# Minibinder changes against endoribonuclease YbeY

The target was endoribonuclease YbeY from a Synergistaceae bacterium.

Target sequence: MKLAVQIDDEEGLLEEFGIKVPDYDALEEVWREYLEETDPDLAASEMASVSLKFCSTQTMKDLNRRYRFLDETTDVLSFPMWERGGEFTPPRDWSEIPLGDIVICPEVVKLSSDGENRDASVDFLRVLMHGFLHLLAWDHDTEEKETAMFSEQENLLERYLQKV

Starting binder sequence: MTKEELKEIFDDKDMEFFEKRFEIQRIMNEYLTKPIKDVTEEGIDVLKLLAEKAKELIKEVGNENDKKRLEKFLELIEEFIKKYEEIKEEN

Backbone model:
Amino acid sequence: MKLAVQIDDEEGLLEEFGIKVPDYDALEEVWREYLEETDPDLAASEMASVSLKFCSTQTMKDLNRRYRFLDETTDVLSFPMWERGGEFTPPRDWSEIPLGDIVICPEVVKLSSDGENRDASVDFLRVLMHGFLHLLAWDHDTEEKETAMFSEQENLLERYLQKV
Amino acid sequence: MTKEELKEIFDDKDMEFFEKRFEIQRIMNEYLTKPIKDVTEEGIDVLKLLAEKAKELIKEVGNENDKKRLEKFLELIEEFIKKYEEIKEEN
Repeated sequence: MKLAVQIDDEEGLLEEFGIKVPDYDALEEVWREYLEETDPDLAASEMASVSLKFCSTQTMKDLNRRYRFLDETTDVLSFPMWERGGEFTPPRDWSEIPLGDIVICPEVVKLSSDGENRDASVDFLRVLMHGFLHLLAWDHDTEEKETAMFSEQENLLERYLQKV
Repeated sequence: MTKEELKEIFDDKDMEFFEKRFEIQRIMNEYLTKPIKDVTEEGIDVLKLLAEKAKELIKEVGNENDKKRLEKFLELIEEFIKKYEEIKEEN
């Protein structure tokens, strides 16, 4: 299968906040490999796709209010296409499978990273991996699920860092 | 959801173009993740209206990625409706 990442950063927000642009070919490869390992039936499809949108803090606040009912900004929101009752339920007989959207606010990531003396470019990648797992119906509404999701997120980040 | 609720979403002047695309995705998820036999005729009517709204949004000038996603969503909605109607005719 192929995995395509469709990027929308028309406002140039990564450059504005000094975040290194990811190697999207490496990202696609890591996510494709993960899907082939964890969901072989889905990997029989010709293509999967993920939409990445980078947005302003105000846009993220508006989205978080509208879709999460929280009047605050956040670093990432994910909009899974195939989530039902905590399960990942994509169609298995389609040639092309859109997985959903990941919306990230680079400013929030940058401010959080700087406040903790962390590398914002690495944190941005970590947030990408987190958003990807949400498209696959991972969640963190219990402490056990949070630990498992964090572990898987860090595994994906390590795999990406080994390719670049 | 109802047809009236769907119309209210797409008549919202304060909603940005990309938010209307997200609403199409969210509404699709509500119906397309169900077993097709569990979808009601009212649900199919909502999907038919959603397809019409997707066609209207595709005509608006937007970025190429949003256009491609809307065209894919439209294809998925129409394929689901067609499959539903084929199953209904067989029974």

Nothing was tested at the bench, and all structures and binding effects are a model's predictions.

## E19→D

E19→D was expected to leave binding about as it was. In the binder's second helix, E19 formed a salt bridge with R66 on a target helix. The shorter aspartate kept that pairing, which probably explains the tolerance. The starting design stayed in place.

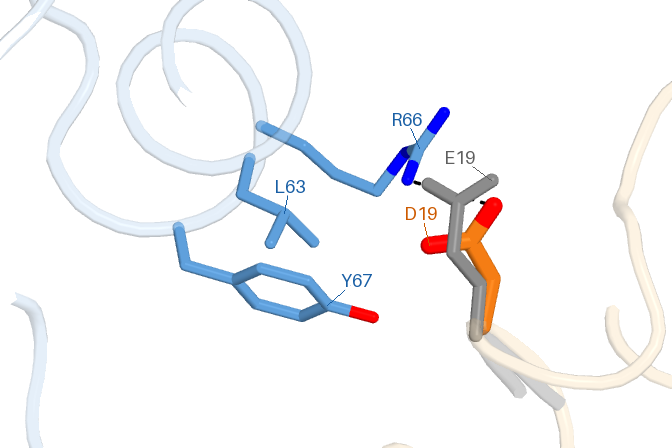
E19→D near target L63, R66 and Y67, with the old side chain gray, the new one orange and target residues blue. Here and below, any dashes link polar atoms that lie close in one sampled model; the description keeps to bonds found in a majority of the models.

## R21→E

With R21→E, predicted affinity was similar to that of the starting design. This second-helix arginine paired with target D101. Glutamate put a like charge beside D101 but formed a salt bridge with target K53, so one pairing may have compensated for the other. The change was not kept.

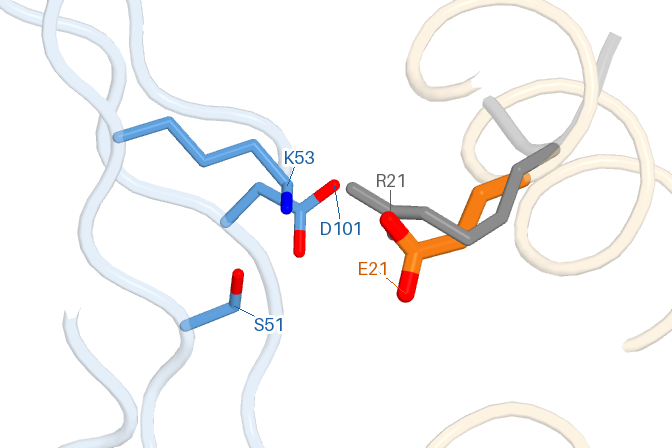
R21→E with target S51, K53 and D101.

## E79→D

Modeling suggested that the binder retained its affinity upon E79→D. Neither acid at this fourth-helix position touched the target steadily. Binder K72 lost its contacts with target E96, at no evident cost. The change was set aside.

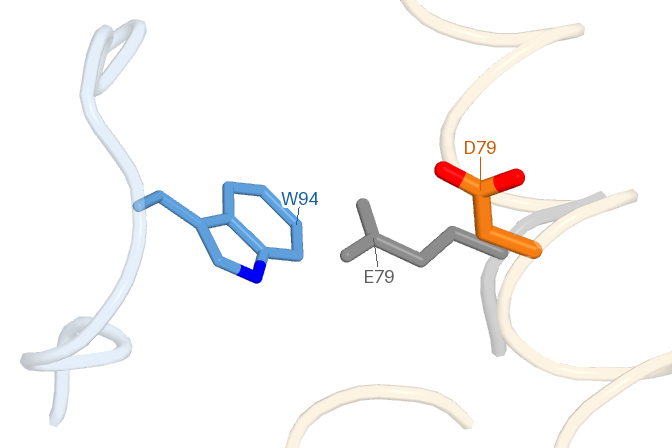
E79→D with target W94.

## R69→W

Once R69→W was introduced, the modeled binder was neither tighter nor weaker. From the fourth helix, R69 hydrogen-bonded to target Q6, lay against S51 and paired with D101. Tryptophan only grazed D101, and the contacts did not explain why this cost so little. Arginine was retained.

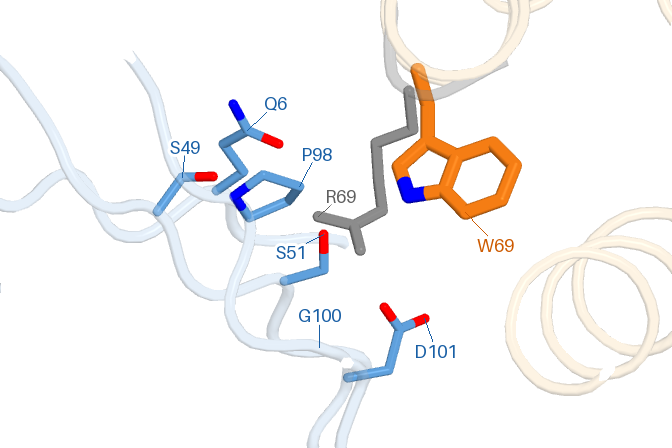
R69→W with target Q6, S51, P98 and D101.

## D12→H

The model estimated that D12→H boosted binding. In a binder loop, D12 only brushed target R66, and histidine made no lasting contact. Binder R69 gained a hydrogen bond to target S51 while binder M15 left R66, but neither shift clearly explained the gain. This became the best design so far.

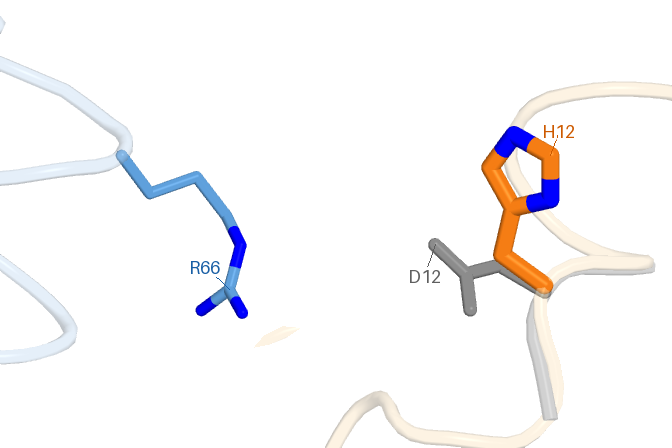
D12→H with target R66.

## E19→D + N65→S

E19→D + N65→S was expected to weaken binding sharply. Binder E19 had contacted target L63 and R66, and N65, in the fourth helix, had hydrogen-bonded to the backbone of target I7. The model could not place the variant with confidence. E19→D alone had been tolerated before D12→H, casting suspicion on the serine or the combination, but N65→S was never tried alone. Both changes were dropped.

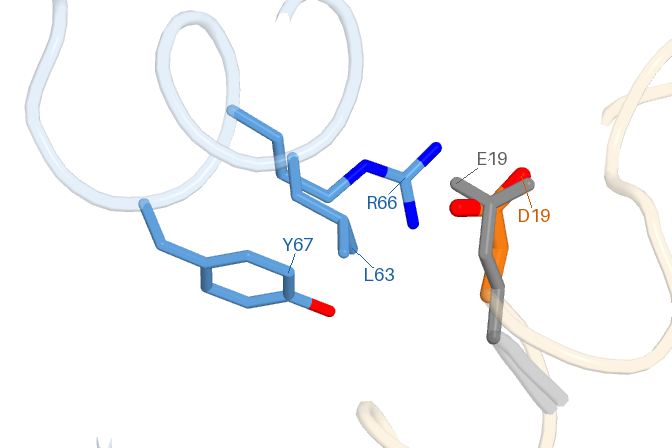
E19→D, one of the paired changes, with target L63, R66 and Y67.

## Q25→R + K72→D

For Q25→R + K72→D, predicted affinity was far below that of the best design so far. Q25, in the second helix, had hydrogen-bonded to target D101 and the F79 backbone, while K72, in the fourth, paired with target E96. No reliable bound arrangement emerged. Arginine may have crowded its site, or aspartate may have repelled E96, but the effects could not be separated. Neither was kept.

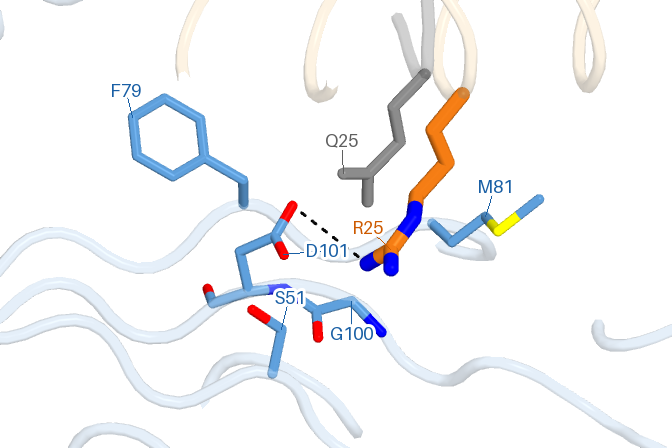
Q25→R, one of the paired changes, with target F79, M81 and D101.

## R21→N

Modeling suggested that the binder lost affinity upon R21→N. The salt bridge with target D101 became a hydrogen bond, and binder F18 lost contact with target K53. Unlike the tolerated glutamate, neutral asparagine could form no replacement ion pair, a plausible reason for the loss. R21 stayed.

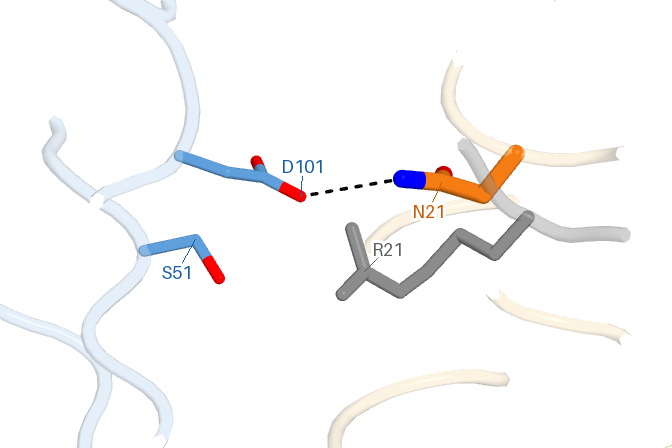
R21→N with target S51 and D101.

## F18→L

Once F18→L was introduced, the modeled binder became tighter. In the second helix, F18 had rested against target K53, T59 and L63, whereas leucine touched only K53. Binder M15 and E19 gained contacts with target R66, and the E19 backbone hydrogen-bonded to Y67. The smaller side chain may have let this stretch settle against the target helix. F18→L joined D12→H in the best design so far.

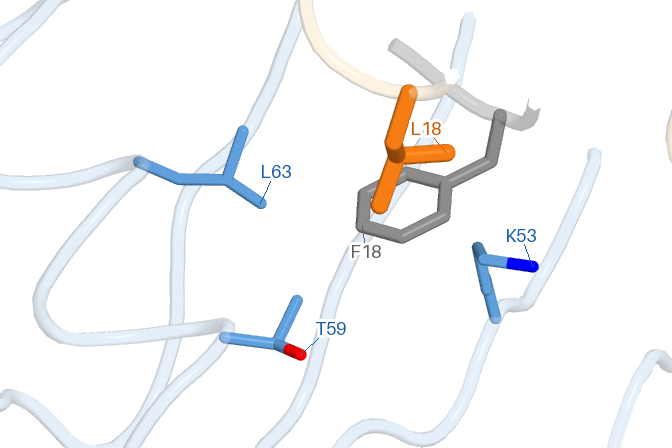
F18→L with target K53, T59 and L63.

## L32→R

The model estimated that L32→R greatly diminished binding. L32, in the second helix, lay against W82 in a target loop. With arginine, the binder's placement became uncertain. A long, charged side chain probably suited this hydrophobic contact poorly, and leucine was retained.

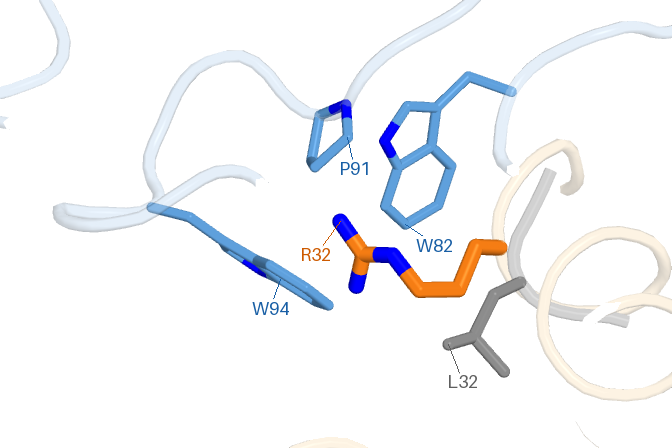
L32→R with target W82, P91 and W94.

## R69→Q

R69→Q was expected to weaken binding. Binder R69 had lain against target S51, hydrogen-bonded to the G100 backbone and paired with D101. Glutamine only skimmed Q6, S51 and D101, and binder Q25 lost its own bond to D101. These lost polar contacts may have mattered here, although tryptophan had been tolerated in the starting design. The change was not adopted.

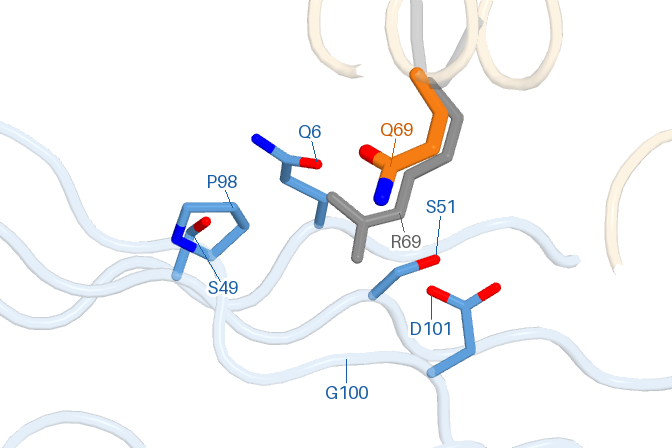
R69→Q with target Q6, S51, G100 and D101.

## R21→F

With R21→F, predicted affinity was lower than that of the best design so far. The ring hardly reached target D101, and binder Q25 and R69 lost their hydrogen bonds to target D101 and G100, respectively. As with asparagine, the result suggested that this position favored a charge able to pair with D101 or K53. R21 remained.

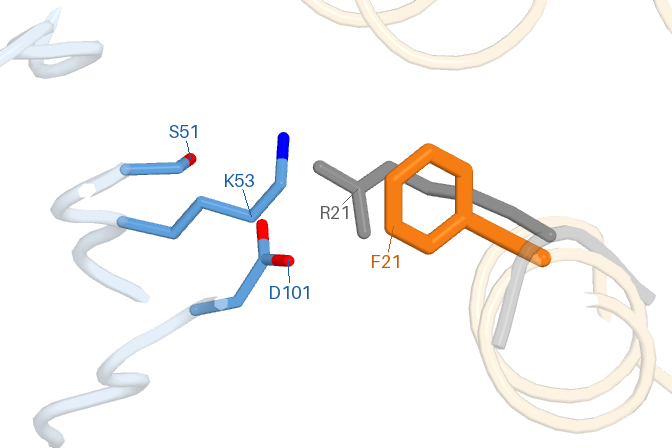
R21→F with target S51, K53 and D101.

## R69→L

Modeling suggested that the binder lost affinity upon R69→L. Leucine made only glancing contact with target S51, P98 and D101, and binder Q25 again lost its bond to D101. It apparently offered too little packing to replace arginine's polar contacts in this design, and was discarded.

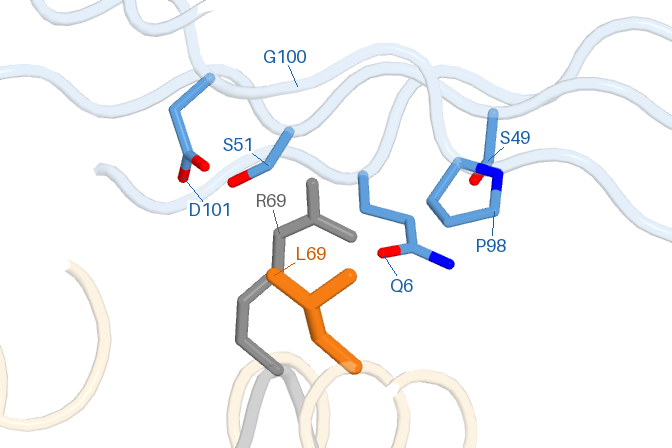
R69→L with target Q6, S51, P98 and D101.

## E19→K

Once E19→K was introduced, the modeled binder became much weaker. Like glutamate, lysine lay against target R66 and hydrogen-bonded to Y67 through its backbone. However, it put a positive charge beside that arginine, so repulsion was a likely cause. Binder M15 also left R66, and binder D66 lost its salt bridge with target K53. E19 was kept.

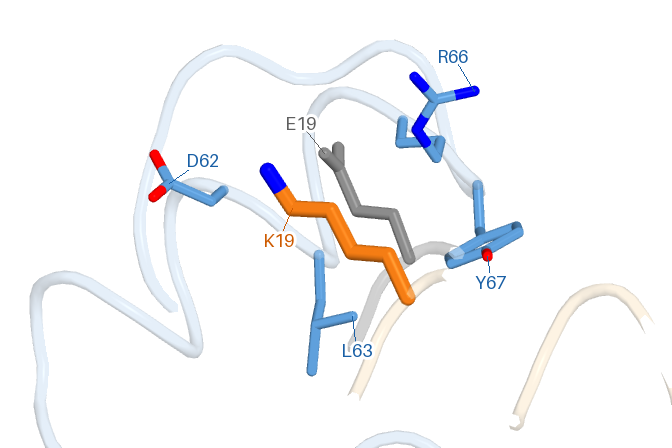
E19→K with target D62, L63, R66 and Y67.

## F22→L

The model estimated that F22→L boosted binding. From the second helix, F22 had sat among target L63, Y67, F79, D101 and V103. Leucine kept contact with Y67, F79 and D101, while binder F73 newly reached target P98. A smaller hydrophobic residue may have let the binder seat better, though the contacts alone did not establish this. The variant became the best design so far.

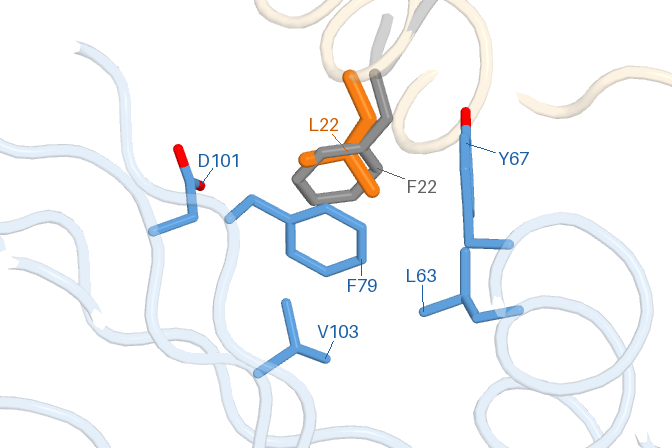
F22→L with target L63, Y67, F79, D101 and V103.

## K72→Y

K72→Y was expected to weaken binding greatly. Tyrosine preserved lysine's packing against target E96 and P98, but exchanged the E96 salt bridge for a hydrogen bond to that residue's backbone. Binder L32 and T33 also lost contact with target W82 and R84, respectively. Because the salt bridge had vanished harmlessly with E79→D, the ring's disturbance of these loop contacts may have mattered as well as the lost charge. K72 stayed.

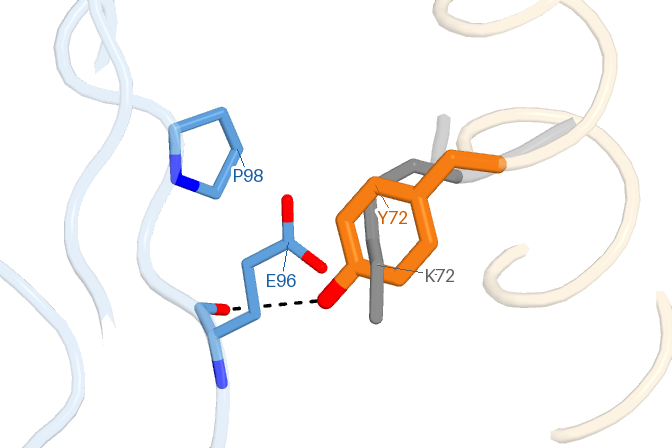
K72→Y with target E96 and P98.

## Q25→N + R69→Q

For Q25→N + R69→Q, predicted affinity was higher than that of the best design so far. Binder N25 preserved glutamine's hydrogen bonds to target D101 and the F79 backbone, and added packing against F79. Binder R69 had by then been contacting only target S51, whereas Q69 hydrogen-bonded to Q6, S51 and K53.

R69→Q alone had lowered predicted affinity before F22→L, so its value seemed to depend on its surroundings. The shorter residues at 22 and 25 may have brought it within reach of the target strands, but neither new change could be credited alone. Both were carried forward.

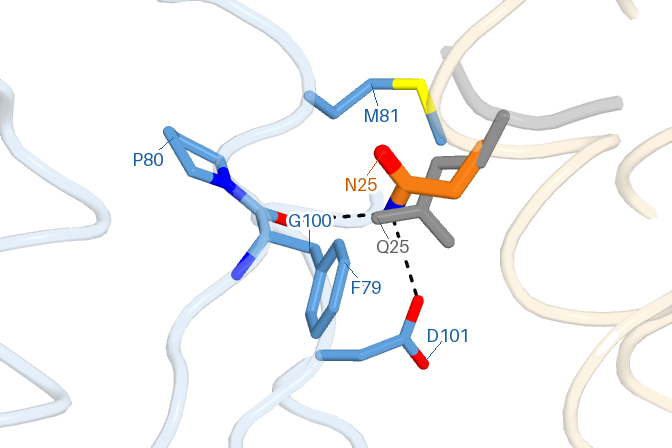
Q25→N, one of the paired changes, with target F79, M81 and D101.

## K68→F + E75→Y

Modeling suggested that the binder lost affinity upon K68→F + E75→Y. Neither original fourth-helix residue had touched the target steadily. F68 only grazed target Q6, and Y75 found no stable partner. Binder R21 and N25 lost packing against target K53 and F79, respectively, but the contacts did not show why, or which change was responsible. Both were dropped.

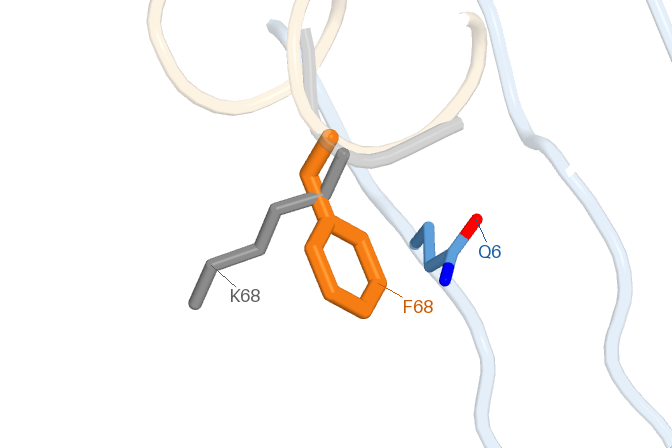
K68→F, one of the paired changes, with target Q6.

## The best design overall

The best design carried D12→H + F18→L + F22→L + Q25→N + R69→Q. Its predicted binding was far better than the starting design's, and its interface was modeled with confidence.

Final binder sequence: MTKEELKEIFDHKDMEFLEKRLEINRIMNEYLTKPIKDVTEEGIDVLKLLAEKAKELIKEVGNENDKKQLEKFLELIEEFIKKYEEIKEEN

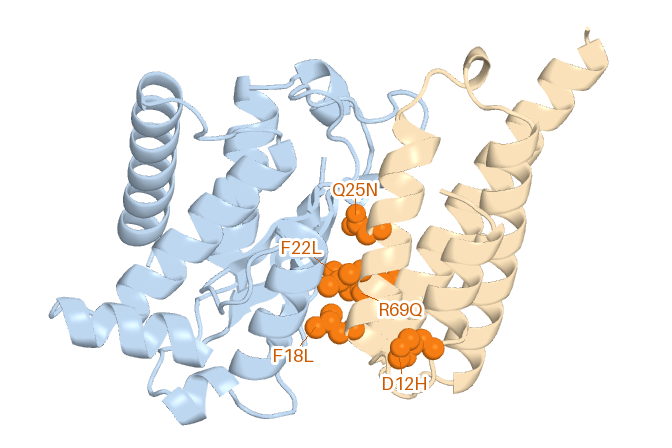
The final complex, with the target pale blue, the binder pale orange and side chains that differ from the start as orange spheres.

## What the predictions favored

The binder's second and fourth helices carried most of the interface. The predictions favored leucine over phenylalanine at binder position 18, against target K53, and at 22, against target L63, F79 and V103. They also favored keeping binder L32 against target W82. Histidine was preferred to aspartate at binder position 12, for no clear structural reason.

Along the target strands, the favored amides came as a pair: binder N25 bonded to target D101 and the F79 backbone, and binder Q69 to target Q6, S51 and K53. Binder N29 supplied further bonds to the backbone of target P80, M81 and E83. The preferred charges were an acid at binder position 19 near target R66, a residue at 21 able to pair with target D101 or K53, and lysine at 72 facing target E96.

The predictions argued most strongly against lysine at binder position 19, arginine at 32 and tyrosine at 72, along with the pairs E19→D + N65→S and Q25→R + K72→D. Smaller penalties came from asparagine or phenylalanine at 21, leucine or a lone change to glutamine at 69, and aromatic residues added together at 68 and 75.